# Reading a nanobody interface with SdhE, swap by swap

The target is the FAD assembly factor SdhE from Spongiibacteraceae.

Target sequence: MYTENEIKRIYWGCRRGMLELDLVMVPFFEQRFRQLAERDQQRFVRLLECEDTQLFQWFLGKEQPEDADLAAIVEAINAFSKGTAP

Starting nanobody, numbered sequentially along the chain: QVQLVESGGGLVQAGGSLRLSCAASGRTSSLRAMAWFRQAPGKEREFVAAVVFSRYTAYADSVKGRFTISRDNAKNTVFLQMNSLKPEDTAVYYCAASSSLMGILSAEGIDYWGQGTQVTVSS

Modelled complex:
């Protein structure tokens, strides 16, 4: 369970300065993060530690994460981006 | 299919303002993003502004602070308010739409294009 201060820090981590990432990560965080299971929330927080160029390639679907936890959250984000997630 | 129709282009003096409109029709419920691109003679079509889910906006650095993208709550019309216009803003402006959030800052990621509307800024 994340406190409101932790939620603010996570939000700041979504704002990457790369416009294409911001337009995916910010909406996903605001619309889906609080509804995620705790494990998926932890996966999302780990994802924020990754570099922008890696995130961009994963979100385009050109590469897949080797780490299973990162792969799971990237899959959820990509489904959200294409409108295949609730 | 989605059809996009732009309006509001024209000739304006430097420092002036214009407001572009784009009406979307057809199967619009699948659209996640709408955007404006522009193309000056001899140049590639370039990103200007985008709005995602009628709420999240992004702007090219060259227009930030001068242009504002907005979308009607009815979600089928997008606007571009262009203030403090410069001669280098002269271009054909295209309305764009996509069913995906990724890649919308490049022409390759856009699913649907309007016909374009000419904006000419004289010095």

Every structure and every effect on binding described here is computed, and none has been measured.

## The CDR loops and the target's helices

What happens when the binder takes Arg32Tyr, Phe53Tyr and Tyr56Val together? In CDR1, Arg32 hydrogen-bonds to the backbone of the target's Phe80 and Ser81. In CDR2, Phe53 rests on target Pro27, Gln31 and Phe80, while Tyr56 covers target Val26 and Pro27 and hydrogen-bonds to Glu30.

The trio is predicted to impair binding greatly, and no reliable bound arrangement emerges. Losing the arginine and tyrosine hydrogen bonds may contribute, but the trial cannot separate the swaps.

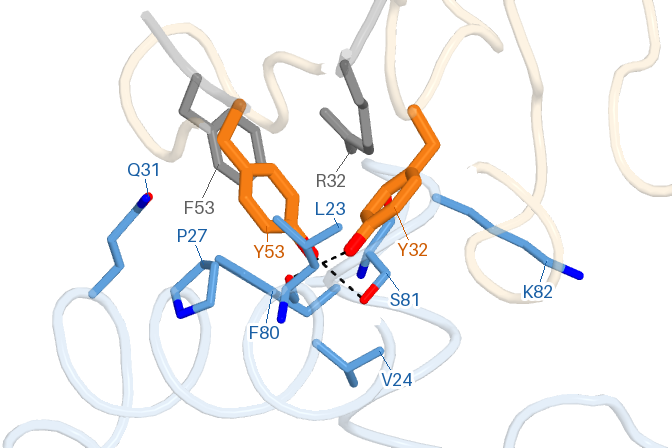
Arg32Tyr and Phe53Tyr near target Pro27, Gln31, Phe80 and Ser81, with old side chains gray, new ones orange and target residues blue. Each close-up shows one of several predicted models, with close polar atoms joined by dashes; the text goes by what most predictions agree on, which may be fewer bonds.

In the binder's CDR3, Ile104 leans on target Leu23 and hydrogen-bonds through its backbone to target Glu20. How does Ile104Val fare?

It is predicted to impair binding. Valine only grazes Leu23 and the hydrogen bond is gone, suggesting that a side chain one carbon shorter sits less snugly against this helix.

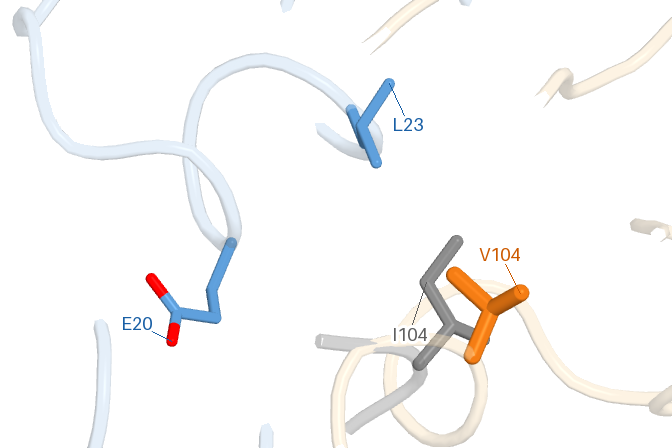
Ile104Val beside target Glu20 and Leu23.

The backbone of the binder's Gly103 also hydrogen-bonds to target Glu20. What does Gly103Tyr do?

This swap is predicted to impair binding severely. Tyrosine reaches the target's Leu60, but the bond to Glu20 disappears. Glycine, having no side chain, may allow a loop shape that larger residues disturb.

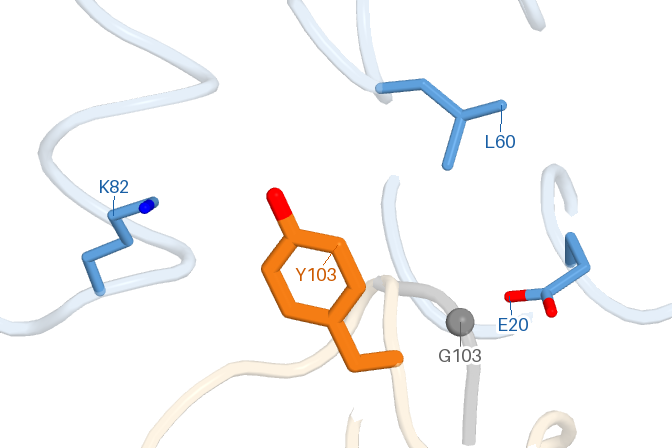
Gly103Tyr with target Glu20, Leu60 and Lys82.

What follows from combining Arg32Phe, Leu101Asp and Met102Phe? The binder's Arg32 holds the target backbone at Phe80 and Ser81. Its Leu101 lies against target Val24, Phe80 and Ser81, and its Met102 nestles among target Glu20, Val24, Phe56, Phe59 and Leu60.

Together they are predicted to impair binding greatly, leaving the nanobody's placement uncertain. A charged aspartate among nonpolar neighbors is a plausible cause, though either new phenylalanine could share the blame.

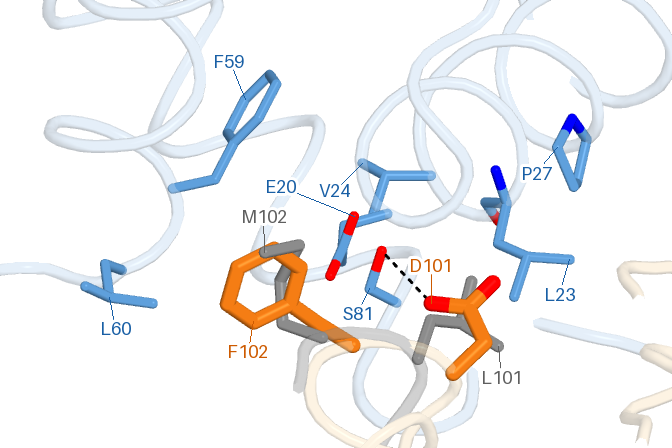
Met102Phe and Leu101Asp near target Val24, Phe59, Leu60 and Ser81.

## CDR2 and CDR3 around target Leu19, Leu23 and Ser81

How does the binder respond to Phe53Leu, Ala58Gly and Tyr59Trp, all in CDR2? Phe53 contacts target Pro27, Gln31 and Phe80, Ala58 sits against target Leu19 and Leu23, and Tyr59 just brushes Leu19.

The set is predicted to improve binding, and this design replaces the starting one as the incumbent. Leu53 keeps Pro27 and Phe80 but gives up Gln31, while Gly58 and Trp59 make only glancing contact. Elsewhere in the binder, framework residue Phe47 settles onto target Leu19, and Ile104 eases off Leu23. Removing the methyl group at position 58 may let the surfaces fit differently, but no single swap can be credited.

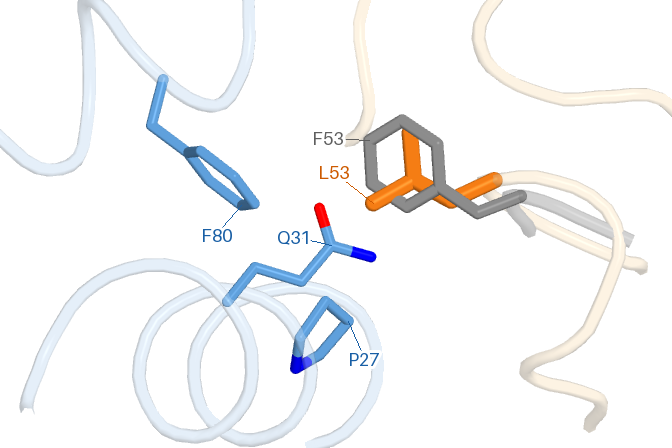
Phe53Leu beside target Pro27, Gln31 and Phe80.

The incumbent's Gly58 only skims the target's Leu19 and Leu23. What is the effect of Gly58Trp?

Tryptophan is predicted to impair binding sharply, and the model finds no dependable way to dock the variant. There is probably too little room beside the two leucines for an indole ring. Light contact need not mean an empty pocket.

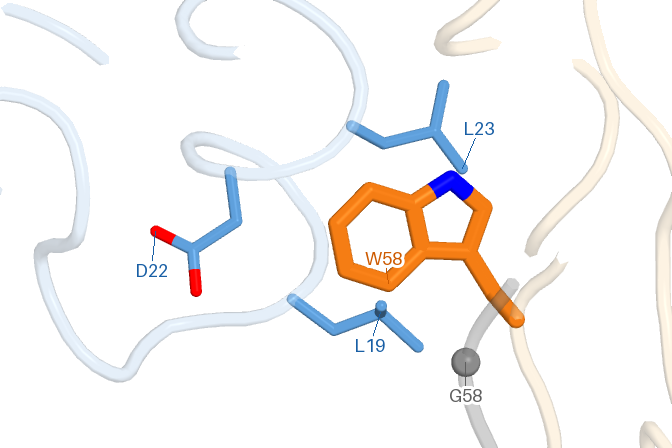
Gly58Trp with target Leu19, Asp22 and Leu23.

In CDR3, the binder's Ser100 lightly touches target Ser81 and Lys82. Does Ser100Thr make a difference?

Binding is predicted to stay about the same, so the incumbent keeps serine. Threonine hydrogen-bonds to the backbone of Ser81, and binder residues 102 to 104 gain contacts with target Glu20. These additions do not translate into a better outcome, and the contacts do not show why.

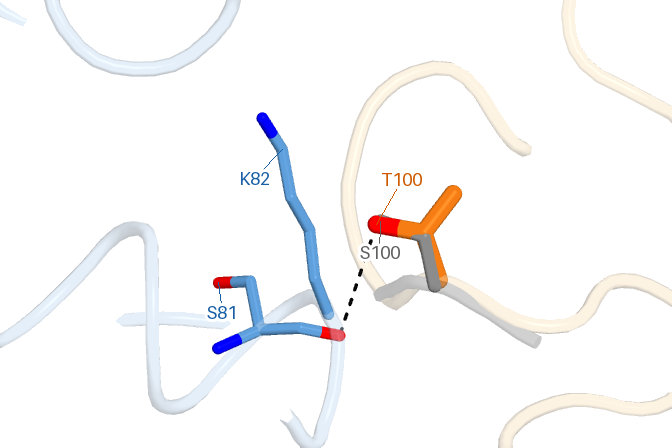
Ser100Thr next to target Ser81 and Lys82.

What comes of Ala50Arg, Ser100Phe and Leu101Pro in one trial? The binder's Ala50 grazes target Leu23, and its Ser100 grazes target Ser81 and Lys82. Its Leu101 contacts target Val24 and Phe80 and pairs backbone to backbone with Ser81.

The combination is predicted to impair binding greatly, with no trustworthy complex to inspect. Proline lacks a backbone NH and restricts the loop, which could upset the pairing with Ser81. The two bulky replacements may also crowd the interface.

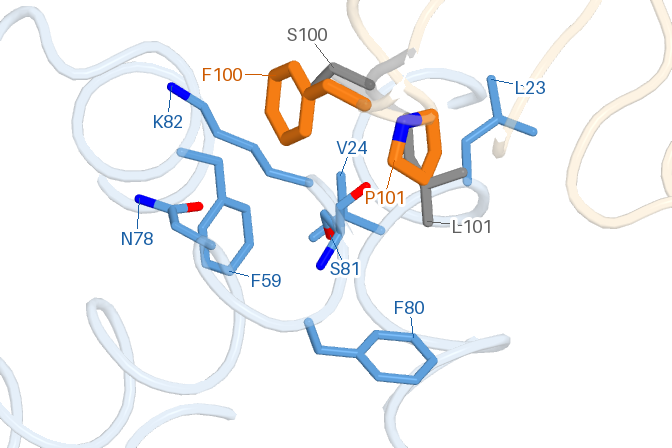
Leu101Pro and Ser100Phe near target Val24, Phe80, Ser81 and Lys82.

How do Arg32Ile, Gly58Ser and Leu105Ile fare together? The binder's Arg32 bonds to the target backbone at Phe80 and Ser81 and lies along Lys82 and Gly83. Its Gly58 skims target Leu19 and Leu23, and its Leu105 rests on Leu19 and Glu20.

They are predicted to impair binding severely. Ser58 and Ile105 both press on Leu23, and CDR3 gains backbone hydrogen bonds to Glu20. However, Ile32 loses the arginine's hydrogen bonds, and the binder's Phe47 leaves Leu19. These losses may outweigh the gains, though each swap's share is unknown.

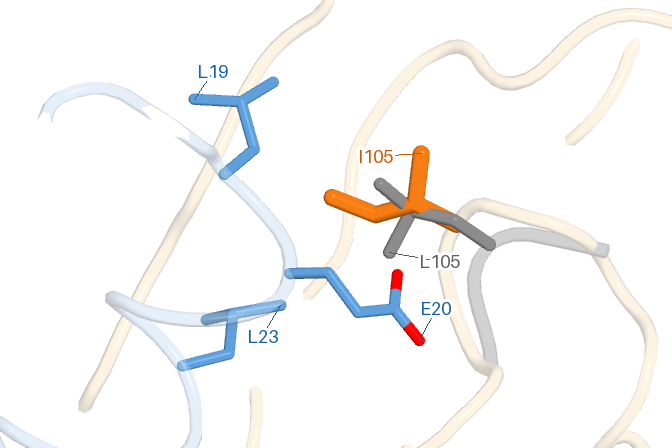
Leu105Ile with target Leu19, Glu20 and Leu23.

## Side chains facing target Leu23 and Phe80

The binder's Val52, in CDR2, sits against target Leu23. What does Val52Ala do?

This single swap is predicted to impair binding greatly, and the nanobody no longer has a well-defined position. Alanine lacks valine's two methyl branches, so it probably leaves part of the hydrophobic Leu23 uncovered.

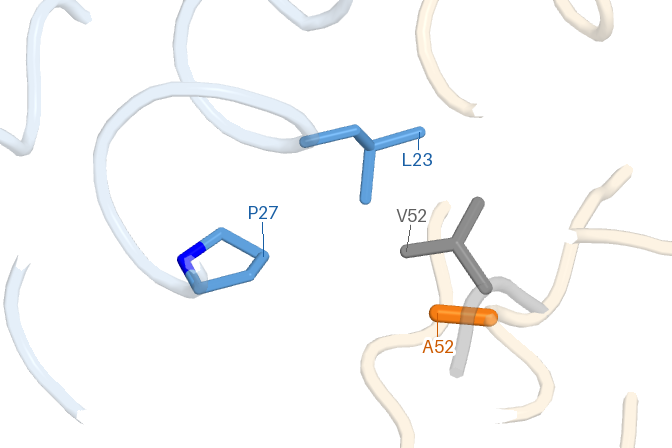
Val52Ala laid onto the incumbent's pose, near target Leu23 and Pro27.

The binder's Leu101 contacts target Val24, Phe80 and Ser81 and shares a backbone hydrogen bond with Ser81. How does the isomeric swap Leu101Ile turn out?

It is predicted to impair binding by a wide margin. Isoleucine keeps those partners, while the binder's Ser100 gains contact with target Lys82 and its Met102 gains a backbone bond to Ser81. The contacts do not explain the result. One possibility is that branching next to the backbone strains this loop.

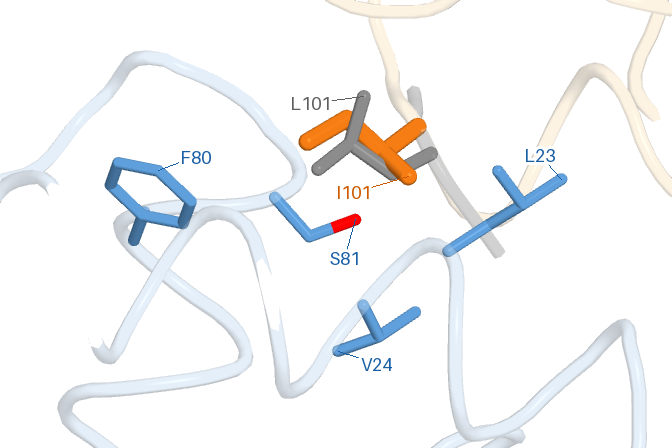
Leu101Ile among target Leu23, Val24, Phe80 and Ser81.

What if the binder's Val52, resting on target Leu23, becomes aromatic through Val52Phe?

Phenylalanine is predicted to impair binding severely, and no credible bound structure results. Taken with the alanine trial, this suggests a closely sized space that valine fills and a ring overfills.

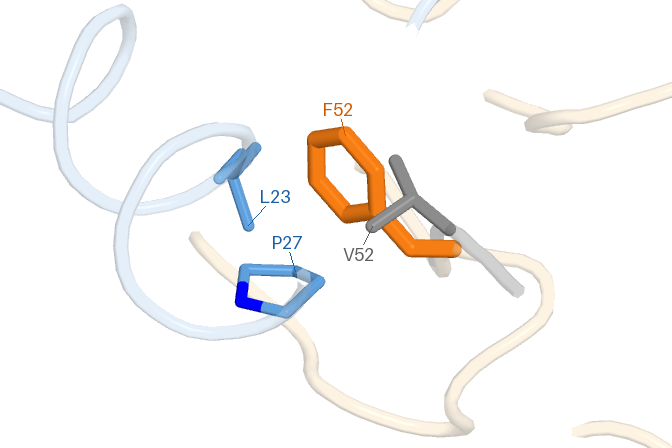
Val52Phe laid onto the incumbent's pose, near target Leu23 and Pro27.

Further along CDR2, the binder's Thr57 makes only marginal contact with target Leu23. What is the result of Thr57Tyr?

The swap is predicted to impair binding. Tyrosine touches Leu23 just as faintly, so the larger ring adds no real packing, and the contacts offer no clear reason for the decline.

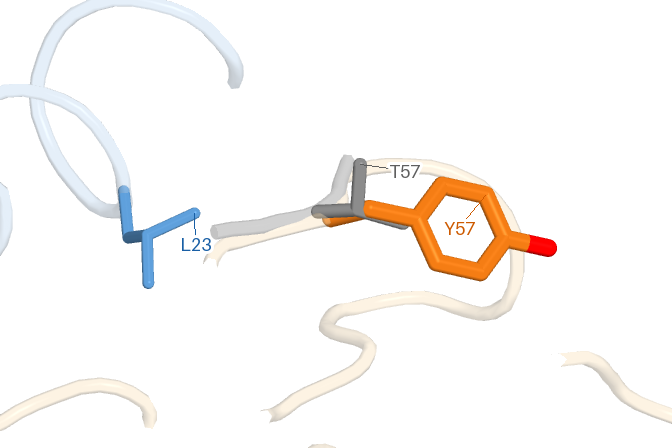
Thr57Tyr beside target Leu23.

## The loops around target Ser81 and the Leu19 helix

The binder's Ser100 still just brushes target Ser81 and Lys82. How does Ser100Asn compare with the incumbent?

Asparagine is predicted to improve binding, and it is carried forward in the new incumbent. Its contact with Ser81 and Lys82 remains light, and the binder's Leu101 loses its packing against target Val24. Nothing here accounts for the gain. Asparagine readily adopts turn conformations, so it might favor a useful CDR3 shape.

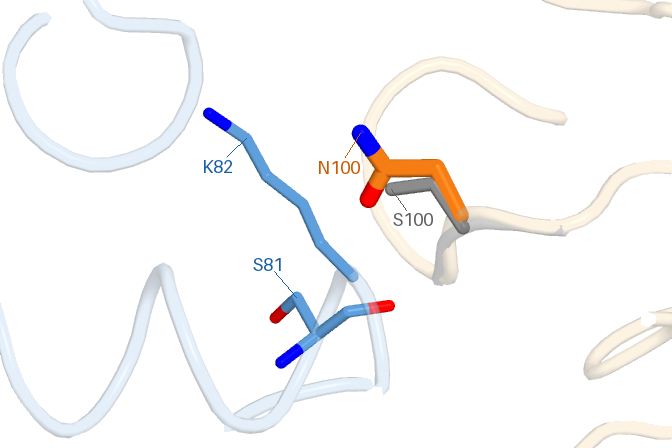
Ser100Asn next to target Ser81 and Lys82.

In this incumbent, Leu101 lies against target Phe80 and Ser81 and retains its backbone bond to Ser81. What does Leu101Val bring?

It is predicted to impair binding greatly. Valine preserves the Ser81 contacts but no longer reaches Phe80. Reach is unlikely to be the whole story, since isoleucine kept Phe80 and also fared badly. Both branch at the beta carbon, which suggests that leucine's more distant branch suits this site.

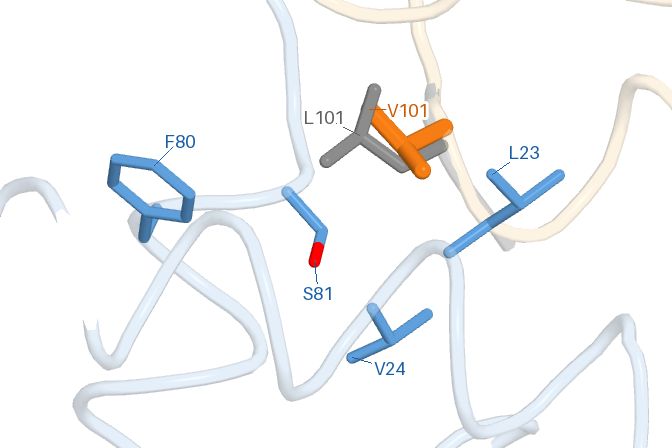
Leu101Val among target Leu23, Val24, Phe80 and Ser81.

What happens when the binder's Gly58, in faint contact with target Leu19 and Leu23, takes the swap Gly58Asn?

The change is predicted to impair binding sharply. Asparagine presses against both leucines, and the binder's Met102 gains target Val24. Burying a polar amide against hydrocarbon is probably costly, and the tryptophan trial suggests that bulk itself is unwelcome here.

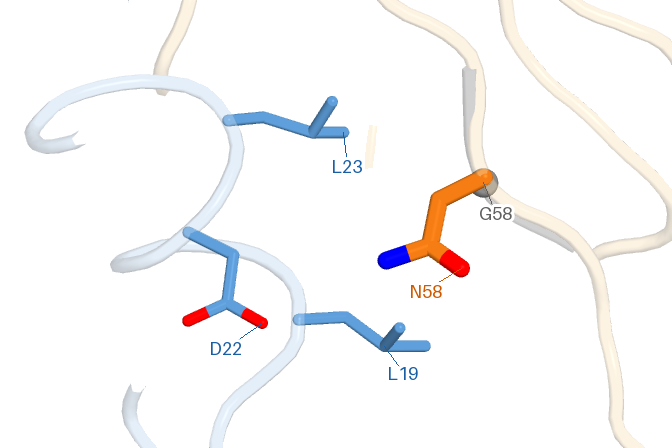
Gly58Asn with target Leu19, Asp22 and Leu23.

What do Arg32Glu, Arg55Lys and Leu105Tyr do together? The binder's Arg32 engages the target from Phe80 to Gly83, its Arg55 forms a salt bridge with target Glu30, and its Leu105 rests on target Leu19 and Glu20.

This set is predicted to impair binding severely. Lys55 keeps the salt bridge and Tyr105 adds contact with target Leu23, but Glu32 finds no lasting partner. Exposed carbonyls at a helix's C-terminal end generally favor a positive hydrogen-bond donor, so the charge reversal is a likely cause, although it is not tested alone.

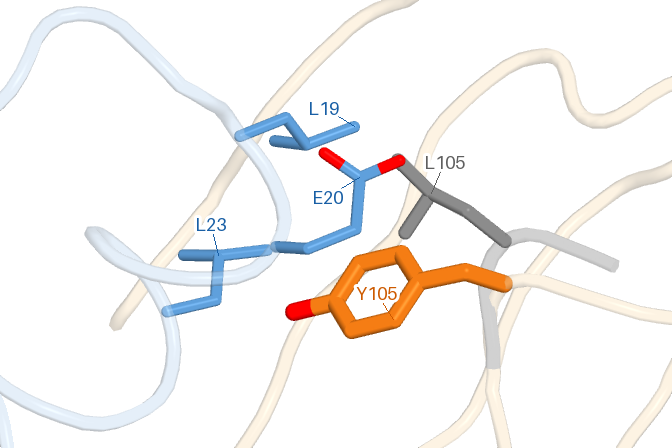
Leu105Tyr with target Leu19, Glu20 and Leu23.

The incumbent's Gly103 now only grazes target Leu60. How does Gly103Glu fare?

Glutamate is predicted to impair binding. It makes no consistent contact with the target, while the binder's Met102 gains target Val24 and its Arg32 loses target Lys82. As with tyrosine, adding a side chain may disturb a loop shape that glycine permits.

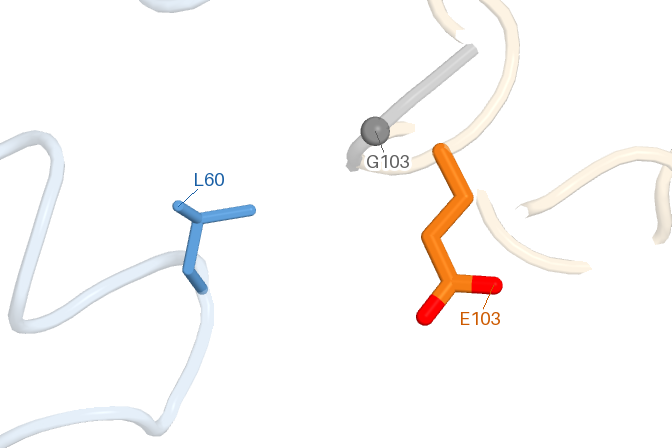
Gly103Glu near target Leu60.

## The whole interface

The best design overall is the incumbent from the Ser100Asn trial, carrying Phe53Leu, Ala58Gly, Tyr59Trp and Ser100Asn. Together these swaps are predicted to improve binding greatly over the start, and the interface is modelled with confidence.

Final sequence: QVQLVESGGGLVQAGGSLRLSCAASGRTSSLRAMAWFRQAPGKEREFVAAVVLSRYTGWADSVKGRFTISRDNAKNTVFLQMNSLKPEDTAVYYCAASSNLMGILSAEGIDYWGQGTQVTVSS

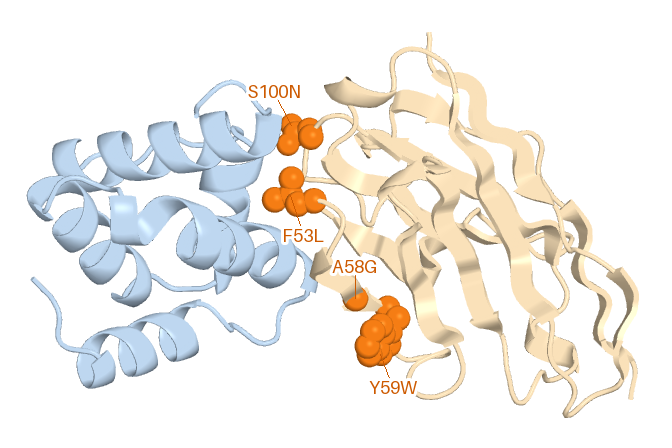
The whole final complex, with the target pale blue, the binder pale orange and side chains that differ from the start as orange spheres.

The predictions favor a binder that covers the target's helices with closely sized nonpolar side chains. Binder Phe47 and Leu105 meet target Leu19, binder Val52 meets target Leu23, and binder Leu53 and Leu101 meet target Phe80. The binder's flexible Met102 lies against target Phe56, Phe59 and Leu60.

Polar anchors complete the favored interface. The binder's Arg32 donates hydrogen bonds to the target backbone at Phe80 and Ser81, and its Leu101 backbone pairs with Ser81. Target Glu30 takes a salt bridge from binder Arg55 and a hydrogen bond from binder Tyr56. Among the binder's lightly contacting positions, the predictions prefer glycine at 58 and 103, threonine at 57 and asparagine at 100.

They argue against shrinking or enlarging the binder's Val52, placing beta-branched residues at 101, adding bulk at 58 or 103, and shortening Ile104. Replacing Arg32 also looks risky, though it is only ever changed alongside other swaps. On this target, extra contacts alone are a poor guide to predicted binding, and side-chain size and shape appear to matter more.